Shaping a minibinder for a SiaC family protein

A phenylalanine beside a run of acidic side chains marks this site on the target, a SiaC family regulatory phosphoprotein domain-containing protein from Cytophagales. The binder is a 74-residue minibinder.

Target sequence: MKSLFIEAGDYSPKVSFDTSSNVFEITGDSFGEDTLRFFNPIVDWLQRYLKQNNRFIEFNIQMNYLNTSSFKRFNEILAMLERYYMATKTLVKINWICNQDDDEIIDYGEDIKEFFENLPINIHIKTTA

Starting binder: NSERKLTPEEKAARRRLRKLAKLWKRALVDGDLELAARLEAEMKKFPEFPRARGAAQIAVNGYLLVQRDEAEQQ

Structure prediction before any mutation:
């Protein structure tokens, strides 16, 4: 299955799901009015990939801003990954990477770590040098 | 990114809401609907209720789907 690459837009994140390295990344901002349409191909790709493969995934997520609809799409992605892990016993590692000043992003990271109990979610707080 | 910092009081409230949402999720998984209703009523007192409930609900839905799939294979 081919890797998924989406360049960052004005209000949408960069996406890099590299099937050769098993490193999947989402980075940037997500606050567009059409968040559903932006995330649909990402969710669809992941559903197909997870059905066809039992491989280790390192998922690196570094968001600077998320609107309400984007939080909902991440909830769907994380639920899908938790189900994949529980069903296949395949290792999933999730790195939720936050800037120290982004208290809302940090708070959401704490929520998902608590609610998705079976996912190994690590919260990394970056300081500005 | 110009997001404001949360005060210590706001952070404490968010931690309390998170704890309530986890208990609510557990009550739903256990089928204790009366406890779940009481917990949801407490959660509604927090401004961040919709986001916390949304995340906890989708996690519950995943657990219930796994339980149903296991029952069907027996």
């Amino acid at each position: 299955m081919k890797s998924l690459f989406i360049e960052a837009g004005d209000y949408s994140p960069k996406v890099s799901f590299d099937t050769s390295s098993n490193v999947f990344e989402i980075t940037g901002d997500s606050f567009g009015e059409d968040t559903l349409r932006f995330f649909n191909p990402i969710v669809d790709w992941l559903q197909r990939y997870l059905k066809q493969n039992n491989r280790f995934i390192e998922f690196n997520i570094q968001m600077n801003y998320l609107n309400t609809s984007s939080f909902k799409r991440f909830n769907e992605i994380l639920a899908m990954l938790e189900r994949y892990y529980m069903a296949t016993k395949t290792l999933v590692k999730i790195n939720w990477i936050c800037n120290q000043d982004d208290d809302e992003i940090i708070d959401y990271g704490e929520d998902i770590k608590e609610f998705f109990e079976n996912l190994p979610i690590n919260i990394h707080i970056k300081t500005t040098a | 990114n110009s997001e404001r910092k949360l005060t210590p009081e706001e952070k404490a409230a968010r931690r309390r809401l998170r704890k309530l949402a986890k208990l609510w999720k557990r009550a739903l998984v256990d089928g204790d609907l009366e406890l779940a209703a009481r917990l949801e009523a407490e959660m509604k007192k927090f401004p961040e209720f919709p986001r916390a409930r949304g995340a906890a609900q989708i996690a519950v839905n995943g657990y219930l789907l796994v339980q149903r799939d296991e029952a069907e294979q027996q």

That phenylalanine, target F115, lies between the binder's first and third helices. All structures here are computed, and each change in binding is a model's judgement of the interface, with nothing measured. Every mutation is in the binder, and every variant is compared with the parent sequence, the best design so far. Mutations carry forward only when the variant improves on it.

Q: Does L6A with L65I give better predicted affinity than the parent sequence has?

A: No, far poorer predicted affinity. L6, in the binder's opening loop, rests against target D103 and makes a backbone hydrogen bond to it, while L65 in the third helix lies against target R83. Alanine shortens one side chain and isoleucine moves the branch in the other. The variant cannot be placed reliably, and neither mutation can be blamed alone.

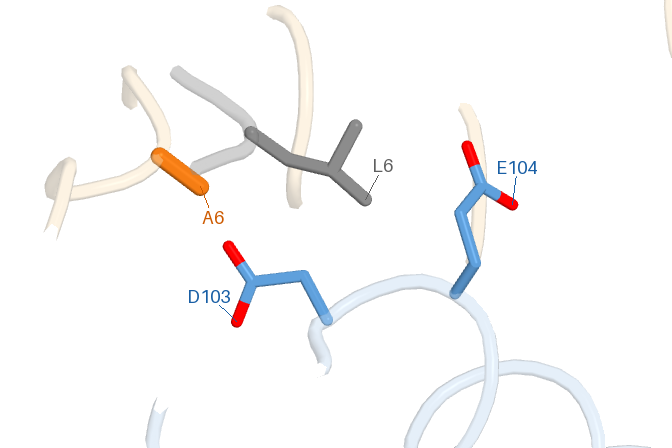
L6A laid onto the parent's pose near target D103 and E104, with the old side chain gray, the new one orange and target residues blue. Dashes in these pictures mark polar contacts in a single prediction; the discussion ignores those that don't recur across predictions.

Q: Should I prioritize K5E with Y63F when choosing binders to make?

A: No, deprioritize it; predicted binding falls sharply. Loop residue K5 touches target D101, and Y63 in the third helix contacts target M86 and hydrogen bonds to E82 and N118. Glutamate brings like charges together, while phenylalanine removes the hydroxyl. No dependable pose emerges, and the two effects cannot be separated.

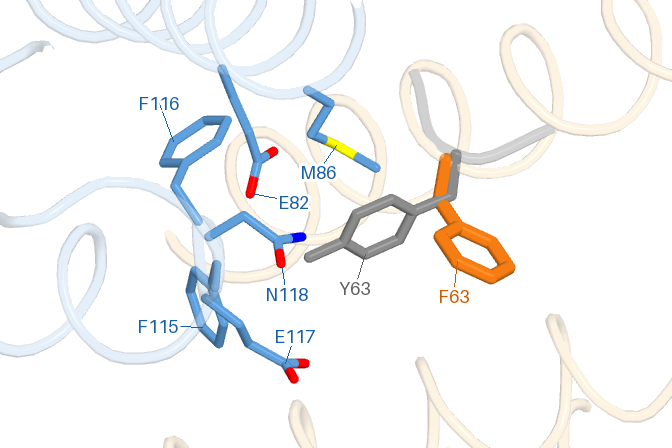
Y63F laid onto the parent's pose, with target E82, M86 and N118.

Q: How does N1S with E3G alter the way the binder recognises the target?

A: Predicted recognition improves greatly, and both mutations enter the parent sequence. In the opening loop, N1 grazes target N64, Y65 and D102, whereas S1 holds no lasting contact. E3 leans on target Y65, whereas G3 only brushes D101 and D102. Removing a negative charge near these aspartates may help, but the contacts do not readily explain the gain or show which mutation supplies it.

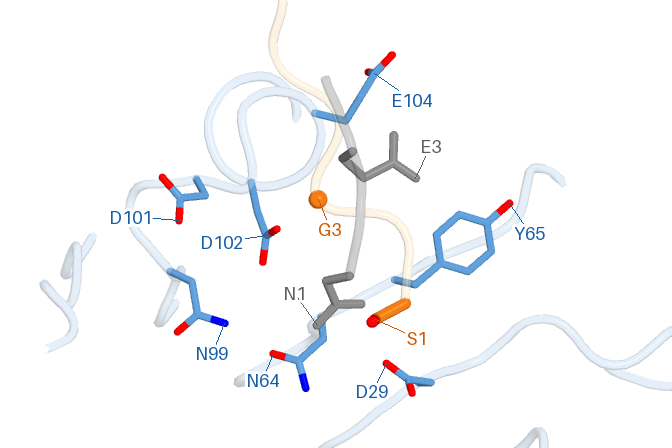
N1S and E3G, with target N64, Y65, D101 and D102.

Q: Does K5E with A59G improve predicted affinity over the parent sequence?

A: No, predicted affinity is much poorer, with no trustworthy pose. K5 now forms a salt bridge with target D101, which glutamate cannot keep. A59 in the third helix sits against target F115 and F116; glycine removes its methyl group and tends to loosen helices. Either mutation could be responsible.

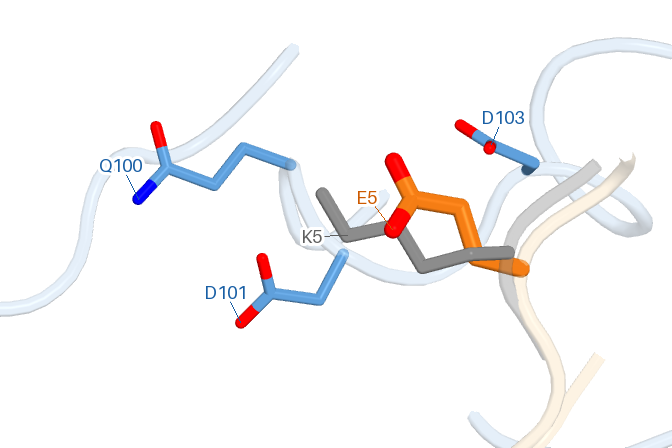
K5E laid onto the parent's pose, with target Q100, D101 and D103.

Q: Should I prioritize K22E?

A: No, deprioritize it; modelled binding drops steeply. K22 in the first helix lies along target E114 and forms a salt bridge with it. The variant has no reliable placement, but repulsion between the new glutamate and this acidic patch is a likely cause.

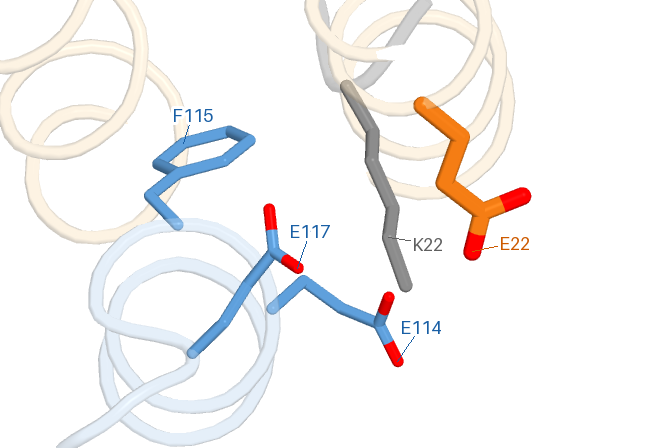
K22E laid onto the parent's pose, with target E114, F115 and E117.

Q: How does L6Q with R51K alter recognition?

A: Predicted recognition worsens greatly, leaving the pose uncertain. Glutamine puts a polar group where loop residue L6 meets target D103. In the third helix, R51 touches target F71 and Y108 and pairs with E104, D107 and D111. Lysine keeps the charge but lacks arginine's broad, branched tip, which may matter, although this pair does not isolate it.

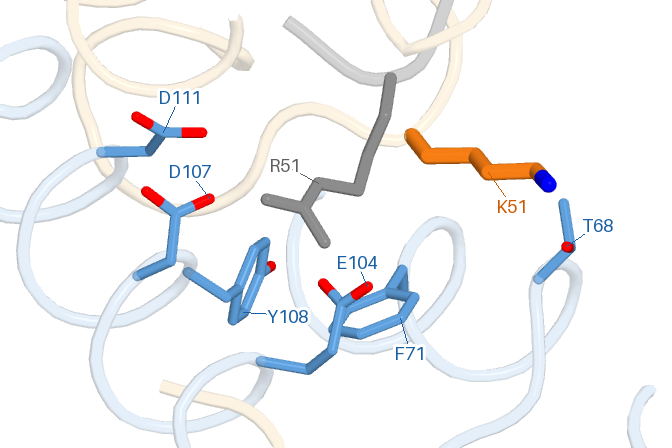
R51K laid onto the parent's pose, with target F71, E104, D107, Y108 and D111.

Q: Does A52V give better predicted affinity than the parent sequence has?

A: Yes, better predicted affinity, and A52V is carried forward. A52 in the third helix scarcely reaches target F115, while valine settles against the ring. The added nonpolar bulk seems to fill a small gap, outweighing binder R51's lost contact with target Y108.

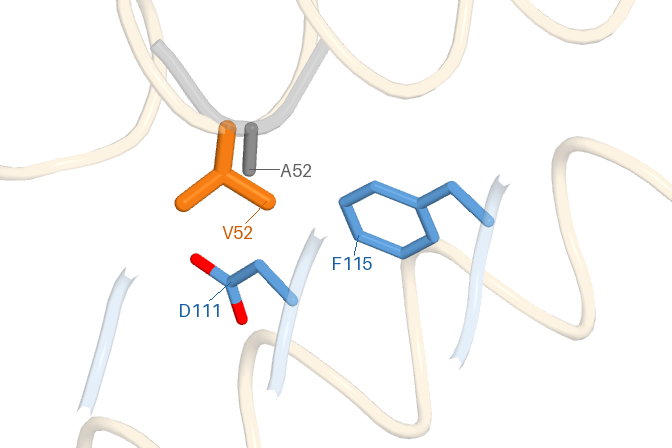
A52V, with target D111 and F115.

Q: Should R18D with I58V be a priority to make?

A: No; expected binding falls a long way, and no credible pose remains. From the first helix, R18 forms salt bridges with target D107, E110 and D111, so aspartate would face its own charge. Valine also trims I58, which meets target N75 from the third helix. The charge reversal is the likelier culprit, but is not tested alone.

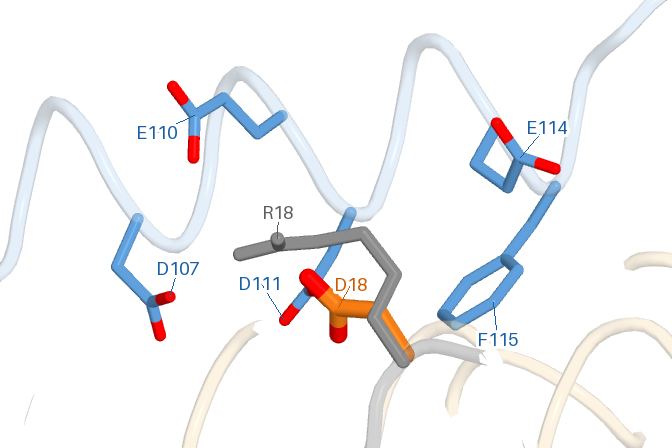
R18D laid onto the parent's pose, with target D107, E110 and D111.

Q: How does R51N change the binder's recognition of the target?

A: Modelled recognition becomes much worse. R51 contacts target F71 and pairs with E104 and D107, whereas the short, neutral asparagine touches only target T68. Binder R18 also loses its salt bridge to target E110. The loss of charge pairing probably accounts for the decline.

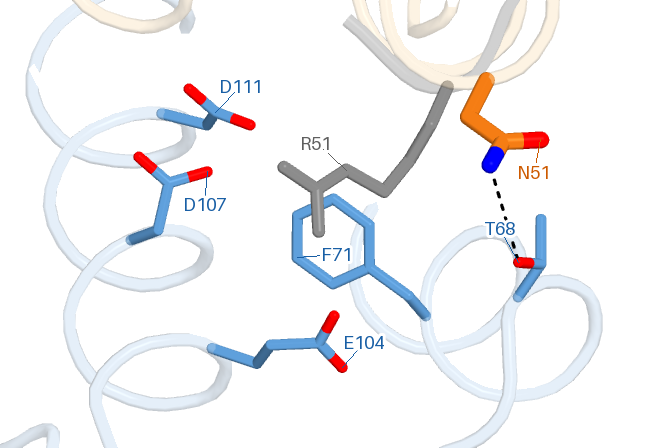
R51N, with target T68, F71, E104 and D107.

Q: Does R14K raise predicted affinity above that of the parent sequence?

A: No, predicted affinity is poorer. R14 in the first helix bridges target E104 and D107. Lysine keeps the packing and salt bridge with D107 but lets go of E104, suggesting that arginine's wider tip helps it engage both acids.

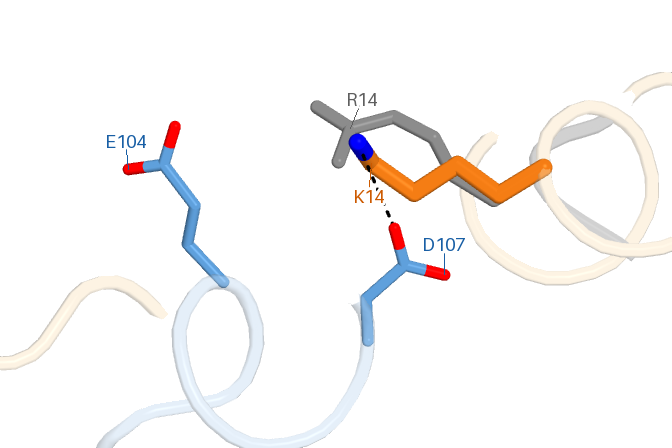
R14K, with target E104 and D107.

Q: Should I put R18N high among the binders to make?

A: No, deprioritize it; computed binding falls heavily, with no settled pose. Besides its salt bridges, R18 hydrogen bonds to the backbone of target D107 and stretches along E114 and F115. Since even a neutral replacement fares badly, the position appears to need positive charge, reach or both.

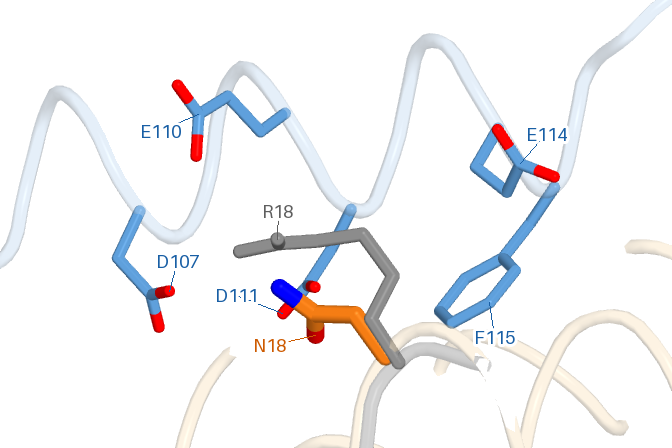
R18N laid onto the parent's pose, with target D107, E110, D111, E114 and F115.

Q: How does A56Y alter recognition?

A: Predicted recognition worsens severely. A56 in the third helix already sits against target F115, so a tyrosine ring probably has no room. Crowding remains an inference, because the variant's placement is unreliable.

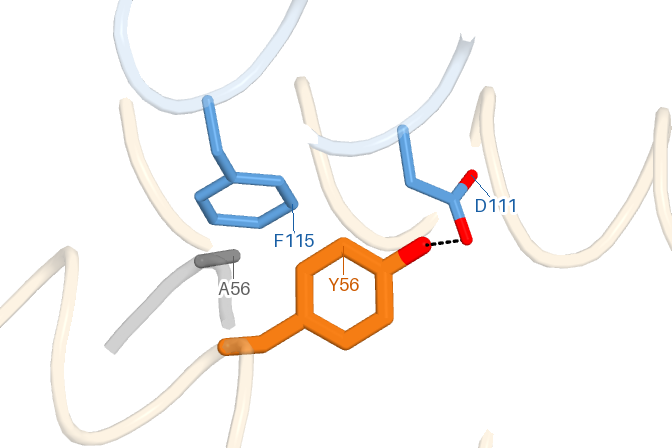
A56Y, with target D111 and F115.

Q: Does R51G give better predicted affinity than the parent sequence has?

A: No, far poorer predicted affinity, and no dependable pose. Glycine removes the whole side chain that reaches target F71, E104 and D107, and may also destabilize the third helix. As with R51N, the long, charged arginine seems hard to replace.

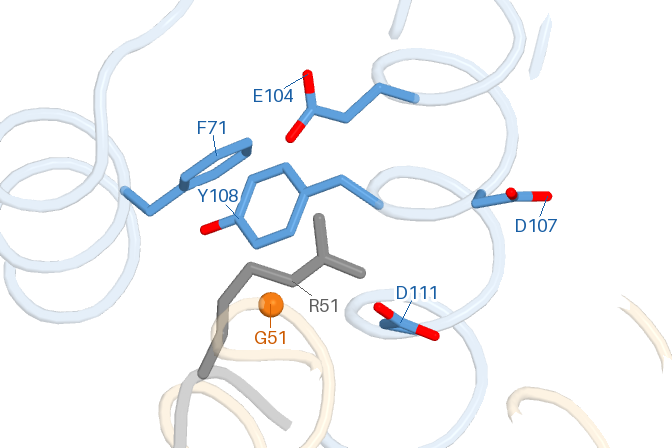
R51G, with target F71, E104 and D107.

Q: Should I prioritize L6F with I58K?

A: No, deprioritize it; predicted binding is much weaker. F6 loses the hold that leucine has on target D103, and K58 leaves target N75 for a salt bridge with E104. The binder shifts, parting its R14 from target E104 and its Y63 from target M86. Whichever mutation drives this, a new salt bridge need not mean a better interface.

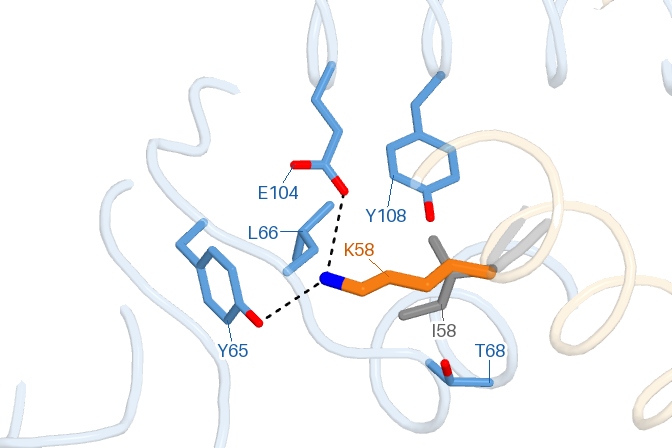
I58K with the parent binder laid onto the new pose, near target Y65, T68, E104 and Y108.

Q: What does A59L do to recognition of the target?

A: Computed recognition is far worse. The small A59 fits against target F115 and F116, and leucine probably holds the third helix away from those rings. There is no reliable pose to confirm this.

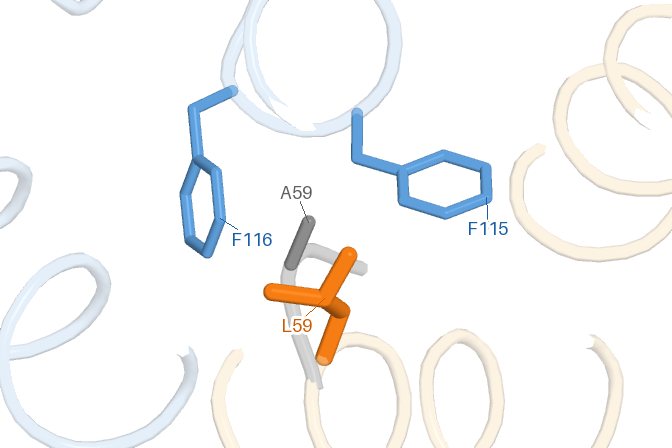
A59L, with target F115 and F116.

Q: Does I58P improve on the predicted affinity of the parent sequence?

A: No, predicted affinity is much poorer. I58 rests on target N75, while proline only skims N75, A79 and F116. Proline also lacks the backbone amide hydrogen that helices rely on, so it may distort this one. New contacts from binder S2 to target Y65 and binder G54 to target N75 do not compensate.

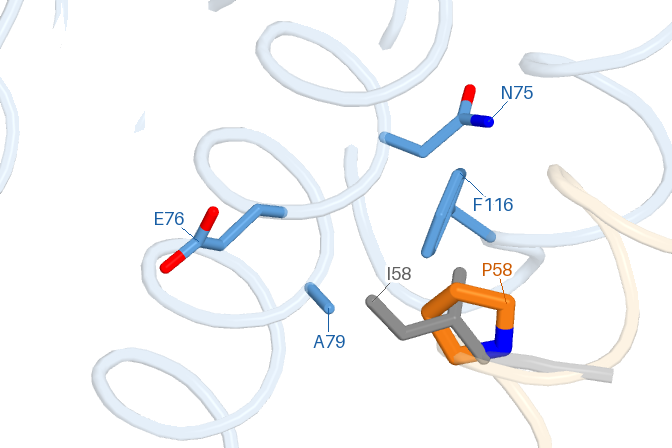
I58P, with target N75, E76, A79 and F116.

Q: Does V52M deserve priority when choosing binders to make?

A: No; modelled binding falls sharply. Methionine keeps valine's contact with target F115 and adds D111. However, binder R18 comes away from target F115, binder R51 from target E104, and binder Y63 from target M86. The longer side chain seems to overfill a space that suits valine.

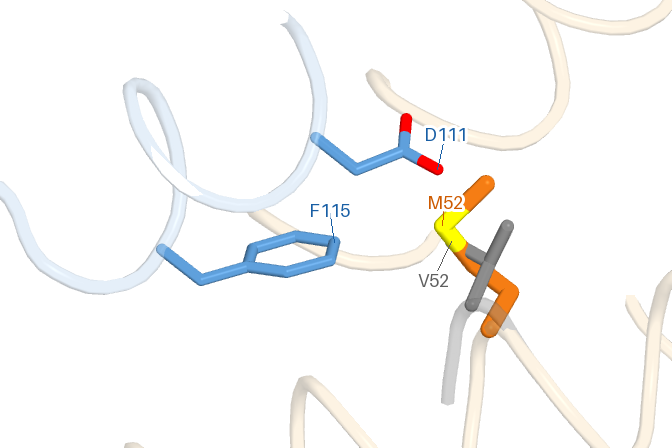
V52M, with target D111 and F115.

Q: How does Y63M alter the way the binder recognises the target?

A: Predicted recognition improves, and Y63M joins the parent sequence. By this stage Y63 lies against target M86 without its original hydrogen bonds, and methionine rests on target E82 instead. Binder R26 gains a salt bridge to target E117, and binder S2 meets target Y65. Meanwhile, binder R4 loses a backbone hydrogen bond to target D103, and binder R51 loses target F71 and E104. A flexible side chain may seat more easily, but these mixed changes give no clear explanation.

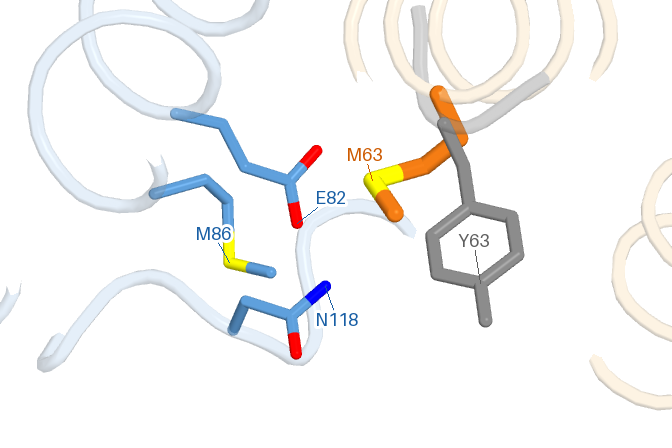
Y63M, with target E82, M86 and N118.

Q: Does K22Y give better predicted affinity than the parent sequence has?

A: No, about equal predicted affinity, so K22 stays. Tyrosine gives up the salt bridge to target E114 but still lies against it, and adds packing and a hydrogen bond with target E117. Binder R51 regains target F71, while binder M63 loses target E82. Read alongside K22E, this suggests that avoiding negative charge matters more here than keeping a positive one.

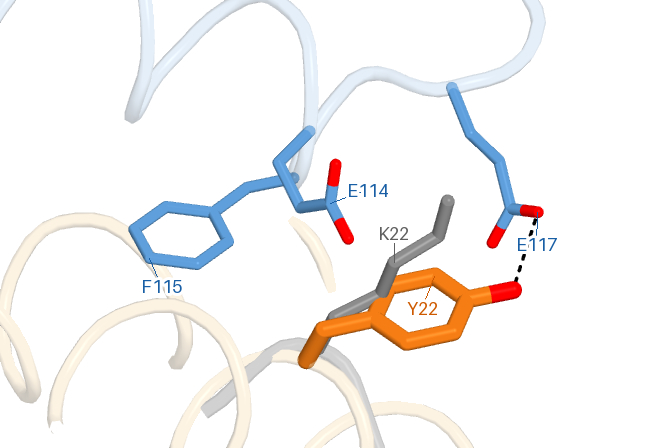
K22Y, with target E114, F115 and E117.

The best design overall carries N1S, E3G, A52V and Y63M. Its predicted binding ranks far above that of the start, and its interface is modelled with confidence.

Final binder: SSGRKLTPEEKAARRRLRKLAKLWKRALVDGDLELAARLEAEMKKFPEFPRVRGAAQIAVNGMLLVQRDEAEQQ

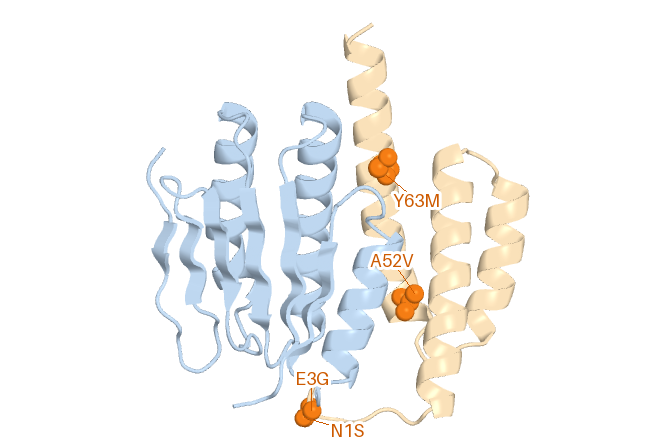
The whole final complex, with the target pale blue, the binder pale orange and side chains that differ from the start as orange spheres.

The predictions favor a close nonpolar fit around target F115, supplied by binder A21, V52, A55, A56 and A59. Size appears decisive: valine outperforms both alanine and methionine at 52, and alanine does far better than tyrosine at 56 or leucine at 59. Along the target's acidic helix, they favor arginine at binder positions 14, 18 and 51, where each can engage neighbouring acids together. Position 22 accepts lysine or tyrosine.

Toward the edges, the favored binder has I58 against target N75 and E76, methionine at 63 against target E82, and L65, V66 and D69 around target R83. Its opening loop combines S1 and G3 and keeps K5 and L6 beside target D101 and D103, although none of these loop positions is tested alone. The predictions argue against acidic side chains facing the target's acids, shortening the arginines, crowding F115 and putting proline in the third helix.